# Designing a minibinder against a Kozakia baliensis LysR-type protein

The target is an HTH lysR-type domain-containing protein from Kozakia baliensis.

Target sequence: MDTRRLAAFIKVVDVGSVTRAASLLHIAQPALSQQMVALEGEFRQKLLIRSPRGVSLTPAGRALYHHAHIMLRQEAEARRSVSQPGLVVSGEVCVGLAPSSSATSLALPLLRKVRVSGVRTYGTKKVH

Starting binder: SKRKMRKLYLKTAKRLREIKEEKKKEHPEYSYELTAEKKESKNITFYDIYLAIRDGNRPVEDIQVIIDIPDETLYVASNSKELKNIVFEIADEV

In silico complex, binder last:
Amino acid sequence: MDTRRLAAFIKVVDVGSVTRAASLLHIAQPALSQQMVALEGEFRQKLLIRSPRGVSLTPAGRALYHHAHIMLRQEAEARRSVSQPGLVVSGEVCVGLAPSSSATSLALPLLRKVRVSGVRTYGTKKVH
Amino acid sequence: SKRKMRKLYLKTAKRLREIKEEKKKEHPEYSYELTAEKKESKNITFYDIYLAIRDGNRPVEDIQVIIDIPDETLYVASNSKELKNIVFEIADEV
């Protein structure tokens, strides 16, 4: 799963327009449209409903929107954790990589692959 | 109903703020971030509550609570079973 596509999806939903979101993201509209199609293909679900009035969400799209917000916040927290000066992650991920400029290019891909292990859990509940 | 979702939001934000203040007494050296806001856009309206407790940049505990107002659905993500349980208990009371 590509978190850049999730961030783009959030922008499209928030703005309600692929064209306007592409302008705000500084990318070509056809490229953003392709990212939305690819995301729908990844989940095998329609996420967006496009019309002359703009963009709205399917039920699957609504669920993904909230999960995307959660996932992007956790990515930000993981990036913060890796960037601590002098703290070496004592797991497998960043121990030997942190000190160099090339570590920045390696740390980003490793950070995306490192899931917060252990006790992180998700829950959803209809509020009655 | 919008009232029930707002009640859930306010109770949750209040309880997480209380927990934050309790933990600050025990670990004043940690940093604490609590944000609570309503987010509205063309397609979606929800409350977003986030509490993060950090030792420097290292996460100690965090919880994100999202309350979809029209869908009346609660989403919770946390590395703390205790915090998650507290939020779900509040939702059960509302």

All structures and outcomes here are computed predictions, not measurements.

## Round 1: I66L

With I66L, predicted binding is stronger. Binder residue 66, on strand 3, rests against the target's helical His66 and Ile70 as either isoleucine or leucine. Since the partners are unchanged, the gain may reflect a better fit when the branch sits one carbon farther from the backbone. This variant becomes the incumbent.

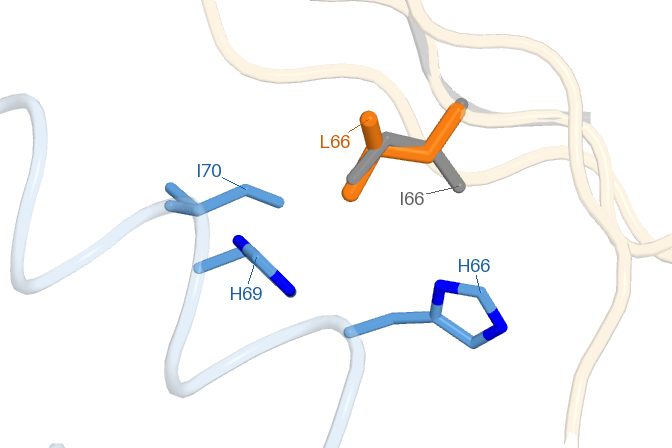
I66L beside target His66, His69 and Ile70, with the old side chain gray, the new one orange and target residues blue. Here and below, any dashes link polar atoms that lie close in one sampled model; some don't hold up in repeat predictions, and the text doesn't count them.

## Round 2: K84V

K84V leaves computed binding about level. On binder helix 2, lysine hydrogen-bonds to target Thr121, whereas valine makes nonpolar contact with it. Binder Ala91 also meets target Lys125. The exchange appears roughly even, and the incumbent keeps Lys84.

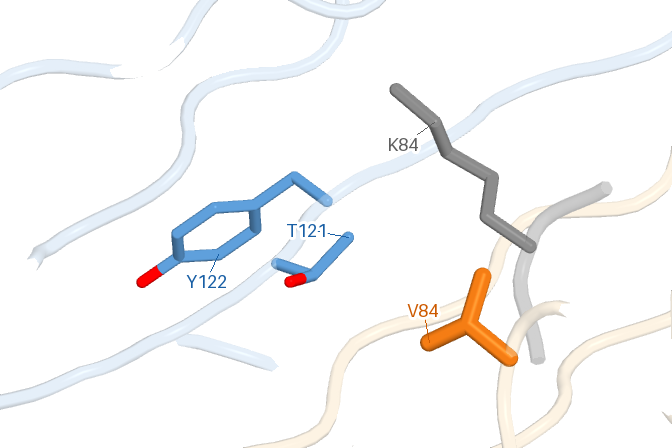
K84V with target Thr121 and Tyr122.

## Round 3: I44V/D62N

The pair I44V/D62N ranks higher. In a binder loop, the smaller Val44 keeps contact with target Tyr65 but gives up His66. On strand 3, neutral Asn62 loses the aspartate's salt bridge to target Arg120 and only grazes Gln74.

Meanwhile, binder Ser78 gains a backbone hydrogen bond to target Arg120, and binder Ala77 and Lys84 settle against target Val119 and Thr121, respectively. Better pairing with this target strand may outweigh the lost salt bridge, though neither substitution can be credited alone. Both enter the incumbent.

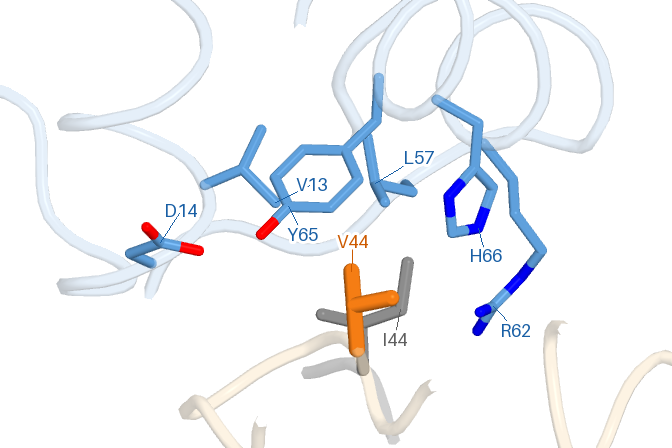
I44V near target Val13, Asp14, Leu57, Arg62, Tyr65 and His66.

## Round 4: S78T

Computed binding goes down with S78T. On binder strand 4, serine makes backbone hydrogen bonds to target Arg120 and Thr121; threonine keeps only the latter. Binder Lys84 also loses its hydrogen bond to Thr121, although binder Ala91 reaches target Lys125. The added methyl group may disturb this end of the strand pairing. Ser78 stays.

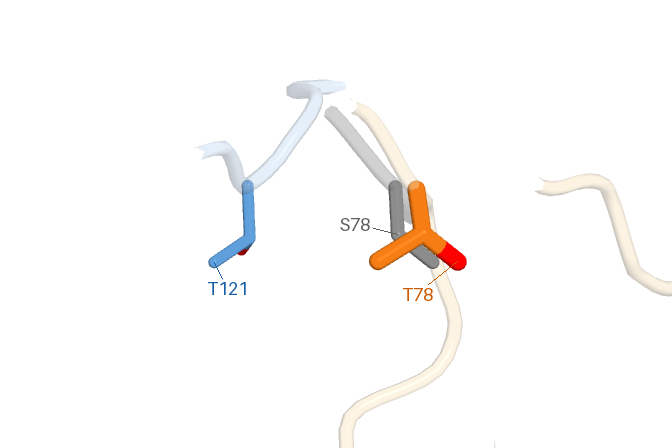
S78T next to target Thr121.

## Round 5: E72T

E72T weakens predicted binding. At the other end of binder strand 4, both residues form a backbone hydrogen bond with target Val127. However, Leu8 on binder helix 1 no longer touches that valine, suggesting that the substitution indirectly loosens a hydrophobic contact. The incumbent retains Glu72.

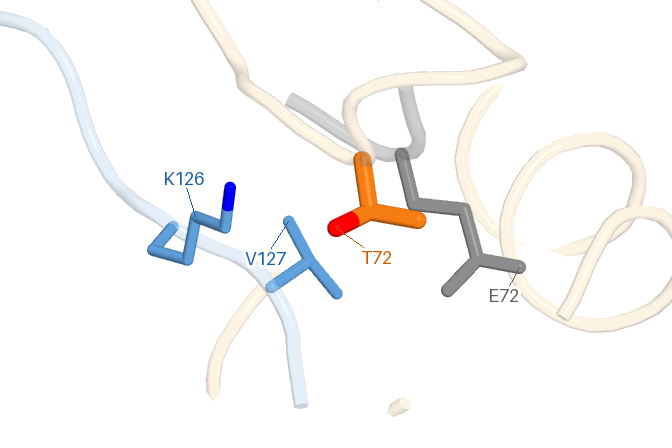
E72T with target Lys126 and Val127.

## Round 6: P70E

P70E ranks about the same as the incumbent. The binder's loop proline has no persistent target partner, while glutamate lies against target Arg62 and forms a salt bridge. Next door, binder Asp71 loses its salt bridge to target Lys126. One ion pair seems to replace another, and the substitution is not kept.

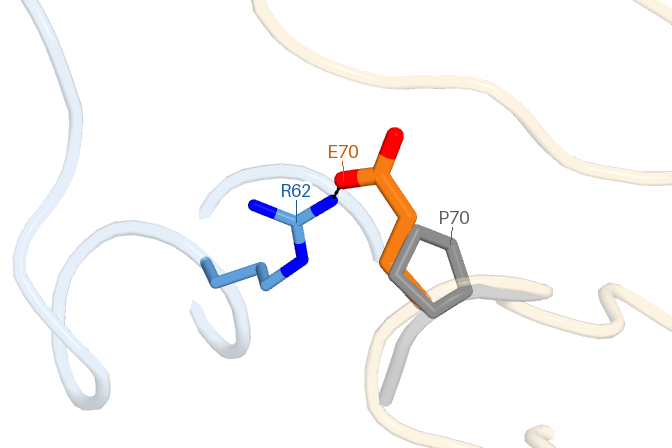
P70E beside target Arg62.

## Round 7: E72F/Y75F

Predicted binding is weaker for E72F/Y75F. On binder strand 4, Phe72 loses the backbone bond to target Val127 and merely brushes that residue, Gly96 and Ala98. Phe75, lacking the tyrosine hydroxyl, keeps target His66 but trades Thr124 for His67, Ile70 and Val95.

Binder Leu8 also leaves Val127, and binder Asp71 loses both its backbone bond and its salt bridge to target Lys126. The new aromatic contacts apparently cannot offset a frayed strand pairing, so the pair is dropped.

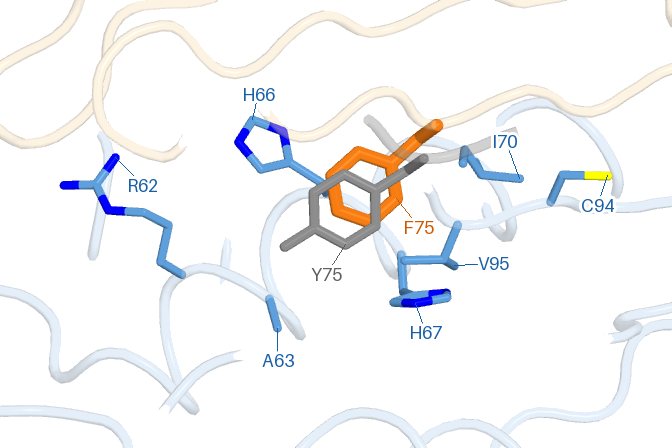
Y75F among target Arg62, Ala63, His66, His67, Ile70, Cys94 and Val95.

## Round 8: P59V

After P59V, computed binding is essentially unchanged. On binder strand 3, proline scarcely reaches target Ser81, while valine leans on target Glu77. A small nonpolar group probably has little to offer this charged neighbor, and Pro59 remains.

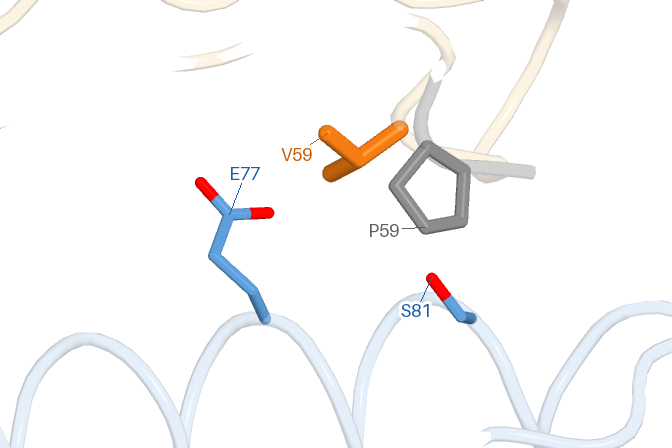
P59V near target Glu77 and Ser81.

## Round 9: S41N/Y75F

S41N/Y75F ranks far lower. In the incumbent, the binder's loop residue Ser41 touches and hydrogen-bonds to target Asp14, while binder Tyr75 lies against target His66 and Thr124. The variant cannot be placed reliably on the target, so no new contacts explain the result. Y75F has now appeared in two lower-ranking pairs, but its own effect is unresolved. Neither substitution is retained.

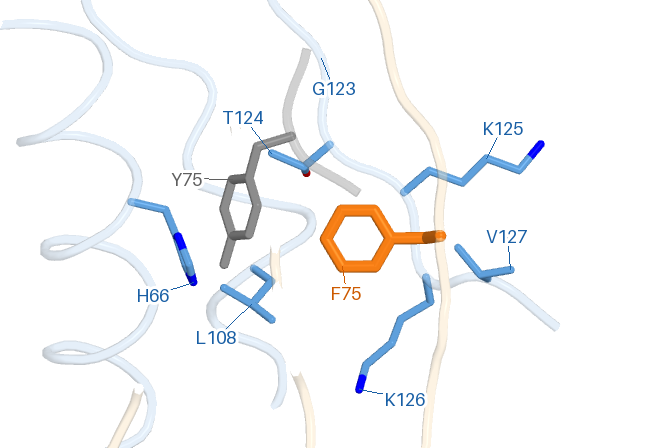
Y75F, with the variant laid onto the earlier design's pose, near target His66, Leu108 and Gly123 through Val127.

## Round 10: L74D

With L74D, computed binding goes down sharply. Leu74, on binder strand 4, pairs through its backbone with target Lys125. Aspartate has no lasting target contact, and the binder adopts a different pose. Being charged and a poor strand former, aspartate may destabilize the edge that aligns the two proteins. The incumbent keeps leucine.

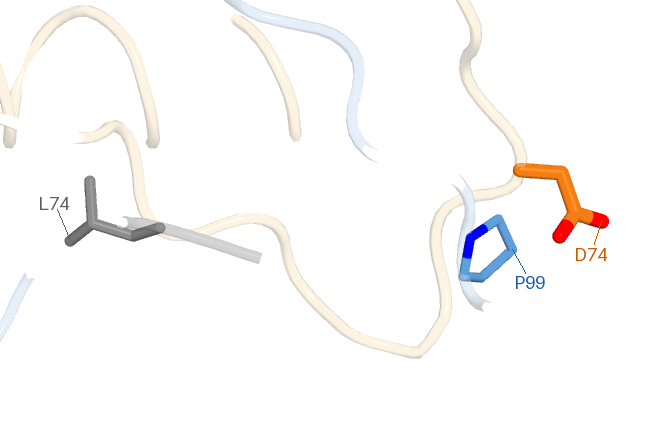
L74D near target Pro99, with the old binder laid onto the new pose.

## Round 11: N43E/V44I

N43E/V44I gives weaker predicted binding. In the binder loop, Asn43 hydrogen-bonds to the backbones of target Val13 and Val55. Glutamate, whose side chain cannot donate such bonds, bonds to the backbone of target Leu57 instead, while the contacts with target Ser56 and Arg62 persist. Ile44 adds target Leu57 and Arg62 to its Tyr65 contact.

Binder Ser41 and Lys42 both lose hydrogen bonds to target Asp14, and Lys42 leaves target Gly16. The two longer side chains may together unseat the loop, and the incumbent stands.

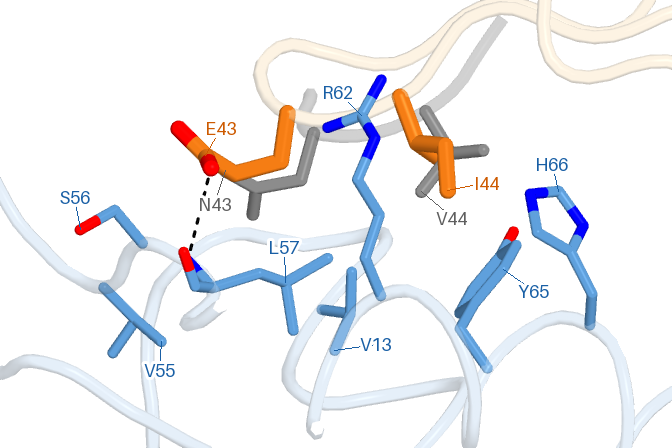
N43E/V44I with target Val13, Val55, Ser56, Leu57, Arg62, Tyr65 and His66.

## Round 12: S41D/R54H

Predicted binding is much weaker with S41D/R54H. Binder Asp41 replaces a hydrogen bond to target Asp14 with a close approach of negative charges. On strand 2, His54 still touches target Arg80 and avoids the arginine's repulsion there, but the salt bridge to target Glu77 becomes a hydrogen bond.

Binder Lys42 also loses its backbone bond to Asp14, and binder Tyr50 loses its packing against Glu77. New contacts with target Leu57 and Arg80 appear insufficient to offset poorer charge matching at the two acids. The pair is discarded.

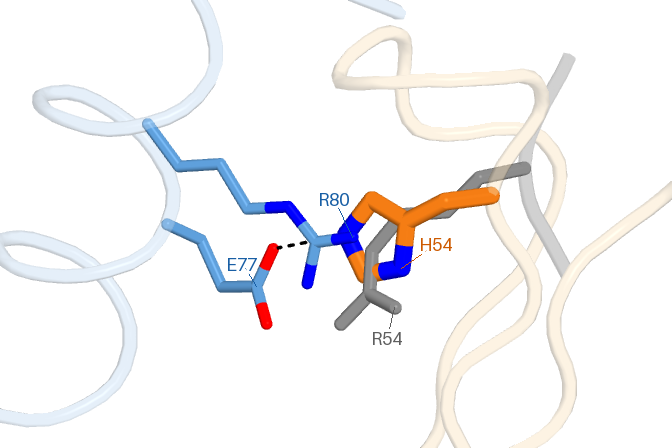
R54H with target Glu77 and Arg80.

## Round 13: T12V

T12V makes no appreciable difference to computed binding. Neither threonine nor the similarly sized valine maintains a target contact from this site on binder helix 1. Binder Lys4 stops resting on target Val127, at little apparent cost. Thr12 is kept.

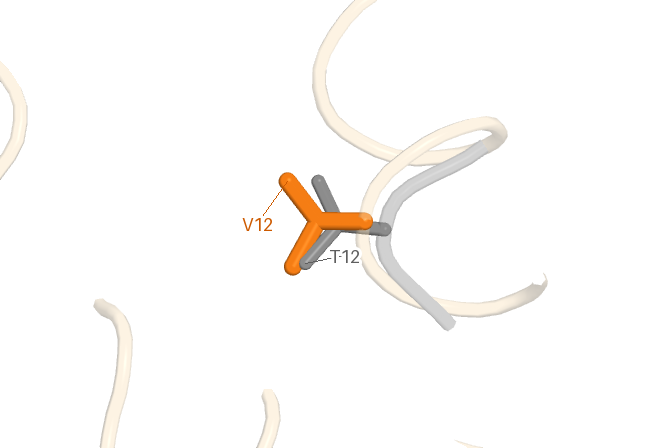
T12V, with no target residue close enough to be drawn.

## Round 14: Y50Q/L66S

The double substitution Y50Q/L66S ranks lower. On binder strand 2, Tyr50 covers target Arg73 and Glu77 and hydrogen-bonds to the latter; glutamine only skims Arg73. Binder Ser66 gains a hydrogen bond to target His66 but no longer reaches Ile70.

Binder strand 4 also loses its contacts with target Val119 and Arg120. Smaller, polar residues probably cover the target helix less well, although their effects cannot be separated. The incumbent is unchanged.

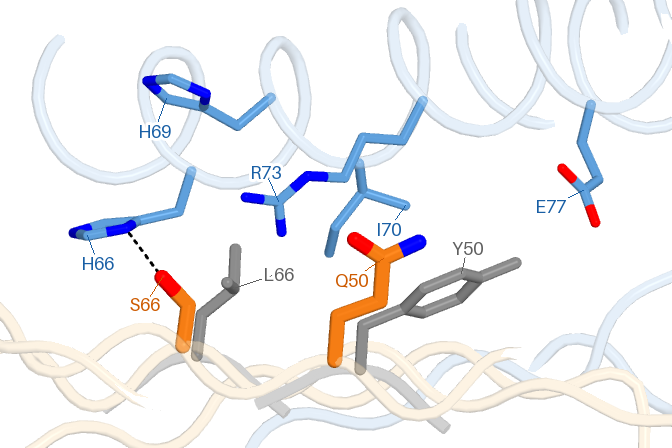
Y50Q/L66S near target His66, His69, Ile70, Arg73 and Glu77.

## Round 15: S41F/A77V

Computed binding goes down steeply for S41F/A77V. Binder Phe41 touches target Asp14 but cannot supply serine's hydrogen bond. On strand 4, Val77 keeps target Ile70 and Tyr122 while exchanging Val119 for Gln74.

Binder Lys42 and Ser78 lose their backbone bonds to target Asp14 and Arg120, respectively, despite new contacts with target Arg53 and Glu92. Extra bulk at either site may hold the backbones apart. Both substitutions are left behind.

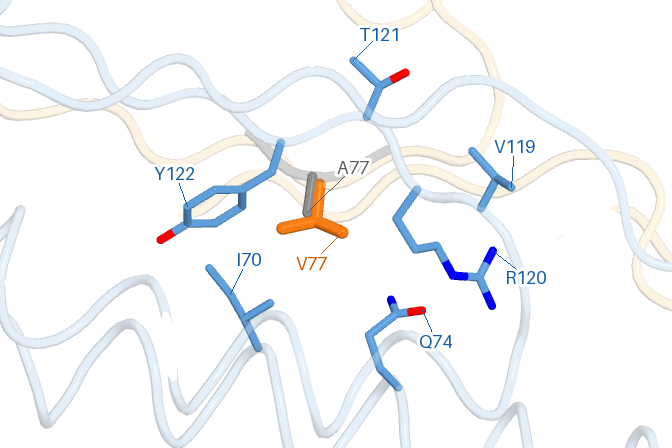
A77V among target Ile70, Gln74 and Val119 through Tyr122.

## Round 16: V44L/P59Y

V44L/P59Y ranks below the incumbent. Binder Leu44 reaches target Leu57 and Arg62 as well as Tyr65. Binder Tyr59 lies across target Glu77 and Arg80, where proline only grazed Ser81.

Hydrogen bonds to target Arg53, Glu77 and Ser81 appear, but binder Ser41 and Lys42 lose theirs to target Asp14. The same loss occurred in round 11, suggesting that a larger residue 44 shifts the loop, though both rounds include a second substitution. The pair is not adopted.

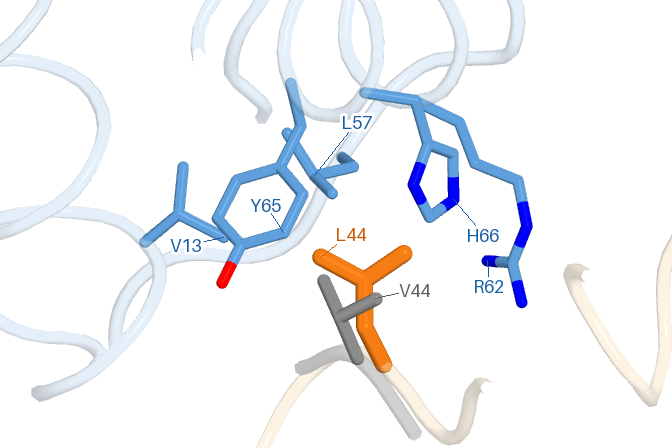
V44L near target Val13, Leu57, Arg62, Tyr65 and His66.

## Round 17: S31E

With S31E, predicted binding holds about steady. Neither side chain engages the target consistently from binder strand 1, so the added charge presumably has little to act on. The incumbent keeps Ser31.

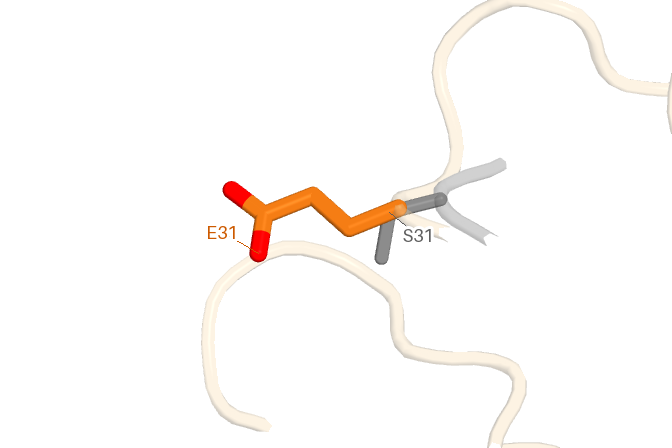
S31E, with no target residue near enough to be shown.

## What the predictions favor

The best design is the round 3 incumbent, carrying I44V/D62N/I66L. It ranks far higher than the starting binder, and its interface is predicted with confidence.

Final binder: SKRKMRKLYLKTAKRLREIKEEKKKEHPEYSYELTAEKKESKNVTFYDIYLAIRDGNRPVENIQVLIDIPDETLYVASNSKELKNIVFEIADEV

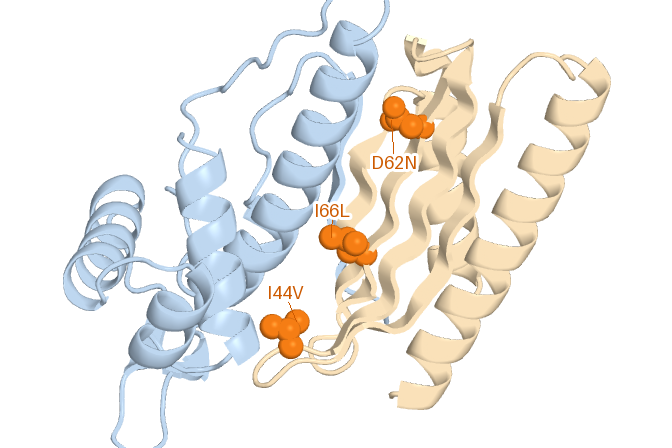
The final complex, with the target pale blue, the binder pale orange and the side chains that differ from the start as orange spheres.

The predictions favor unbroken backbone pairing between binder strand 4 and the target stretch from Arg120 to Val127. Binder Glu72, Leu74 and Ser78 are each preferred to the single replacements tried, and aspartate at 74 is especially costly. Tyr75 and the small Ala77 also seem worth keeping, on evidence from paired substitutions.

Against the target helix, the models favor leucine at binder position 66, covering target His66 and Ile70. Binder Phe46 and Tyr50 supply aromatic surface, while binder Asp68, Asp48 and Arg54 complement target Arg62, Arg73 and Glu77, respectively.

Near target Asp14, they favor a compact binder loop, with hydrogen-bond donors at Ser41 and Asn43 and a small hydrophobic Val44. Every variant replacing Ser41 ranks far lower, although each carries another substitution. The changes to avoid are those that bring negative charge or bulk into this loop, or that add side-chain contacts at the expense of backbone hydrogen bonds.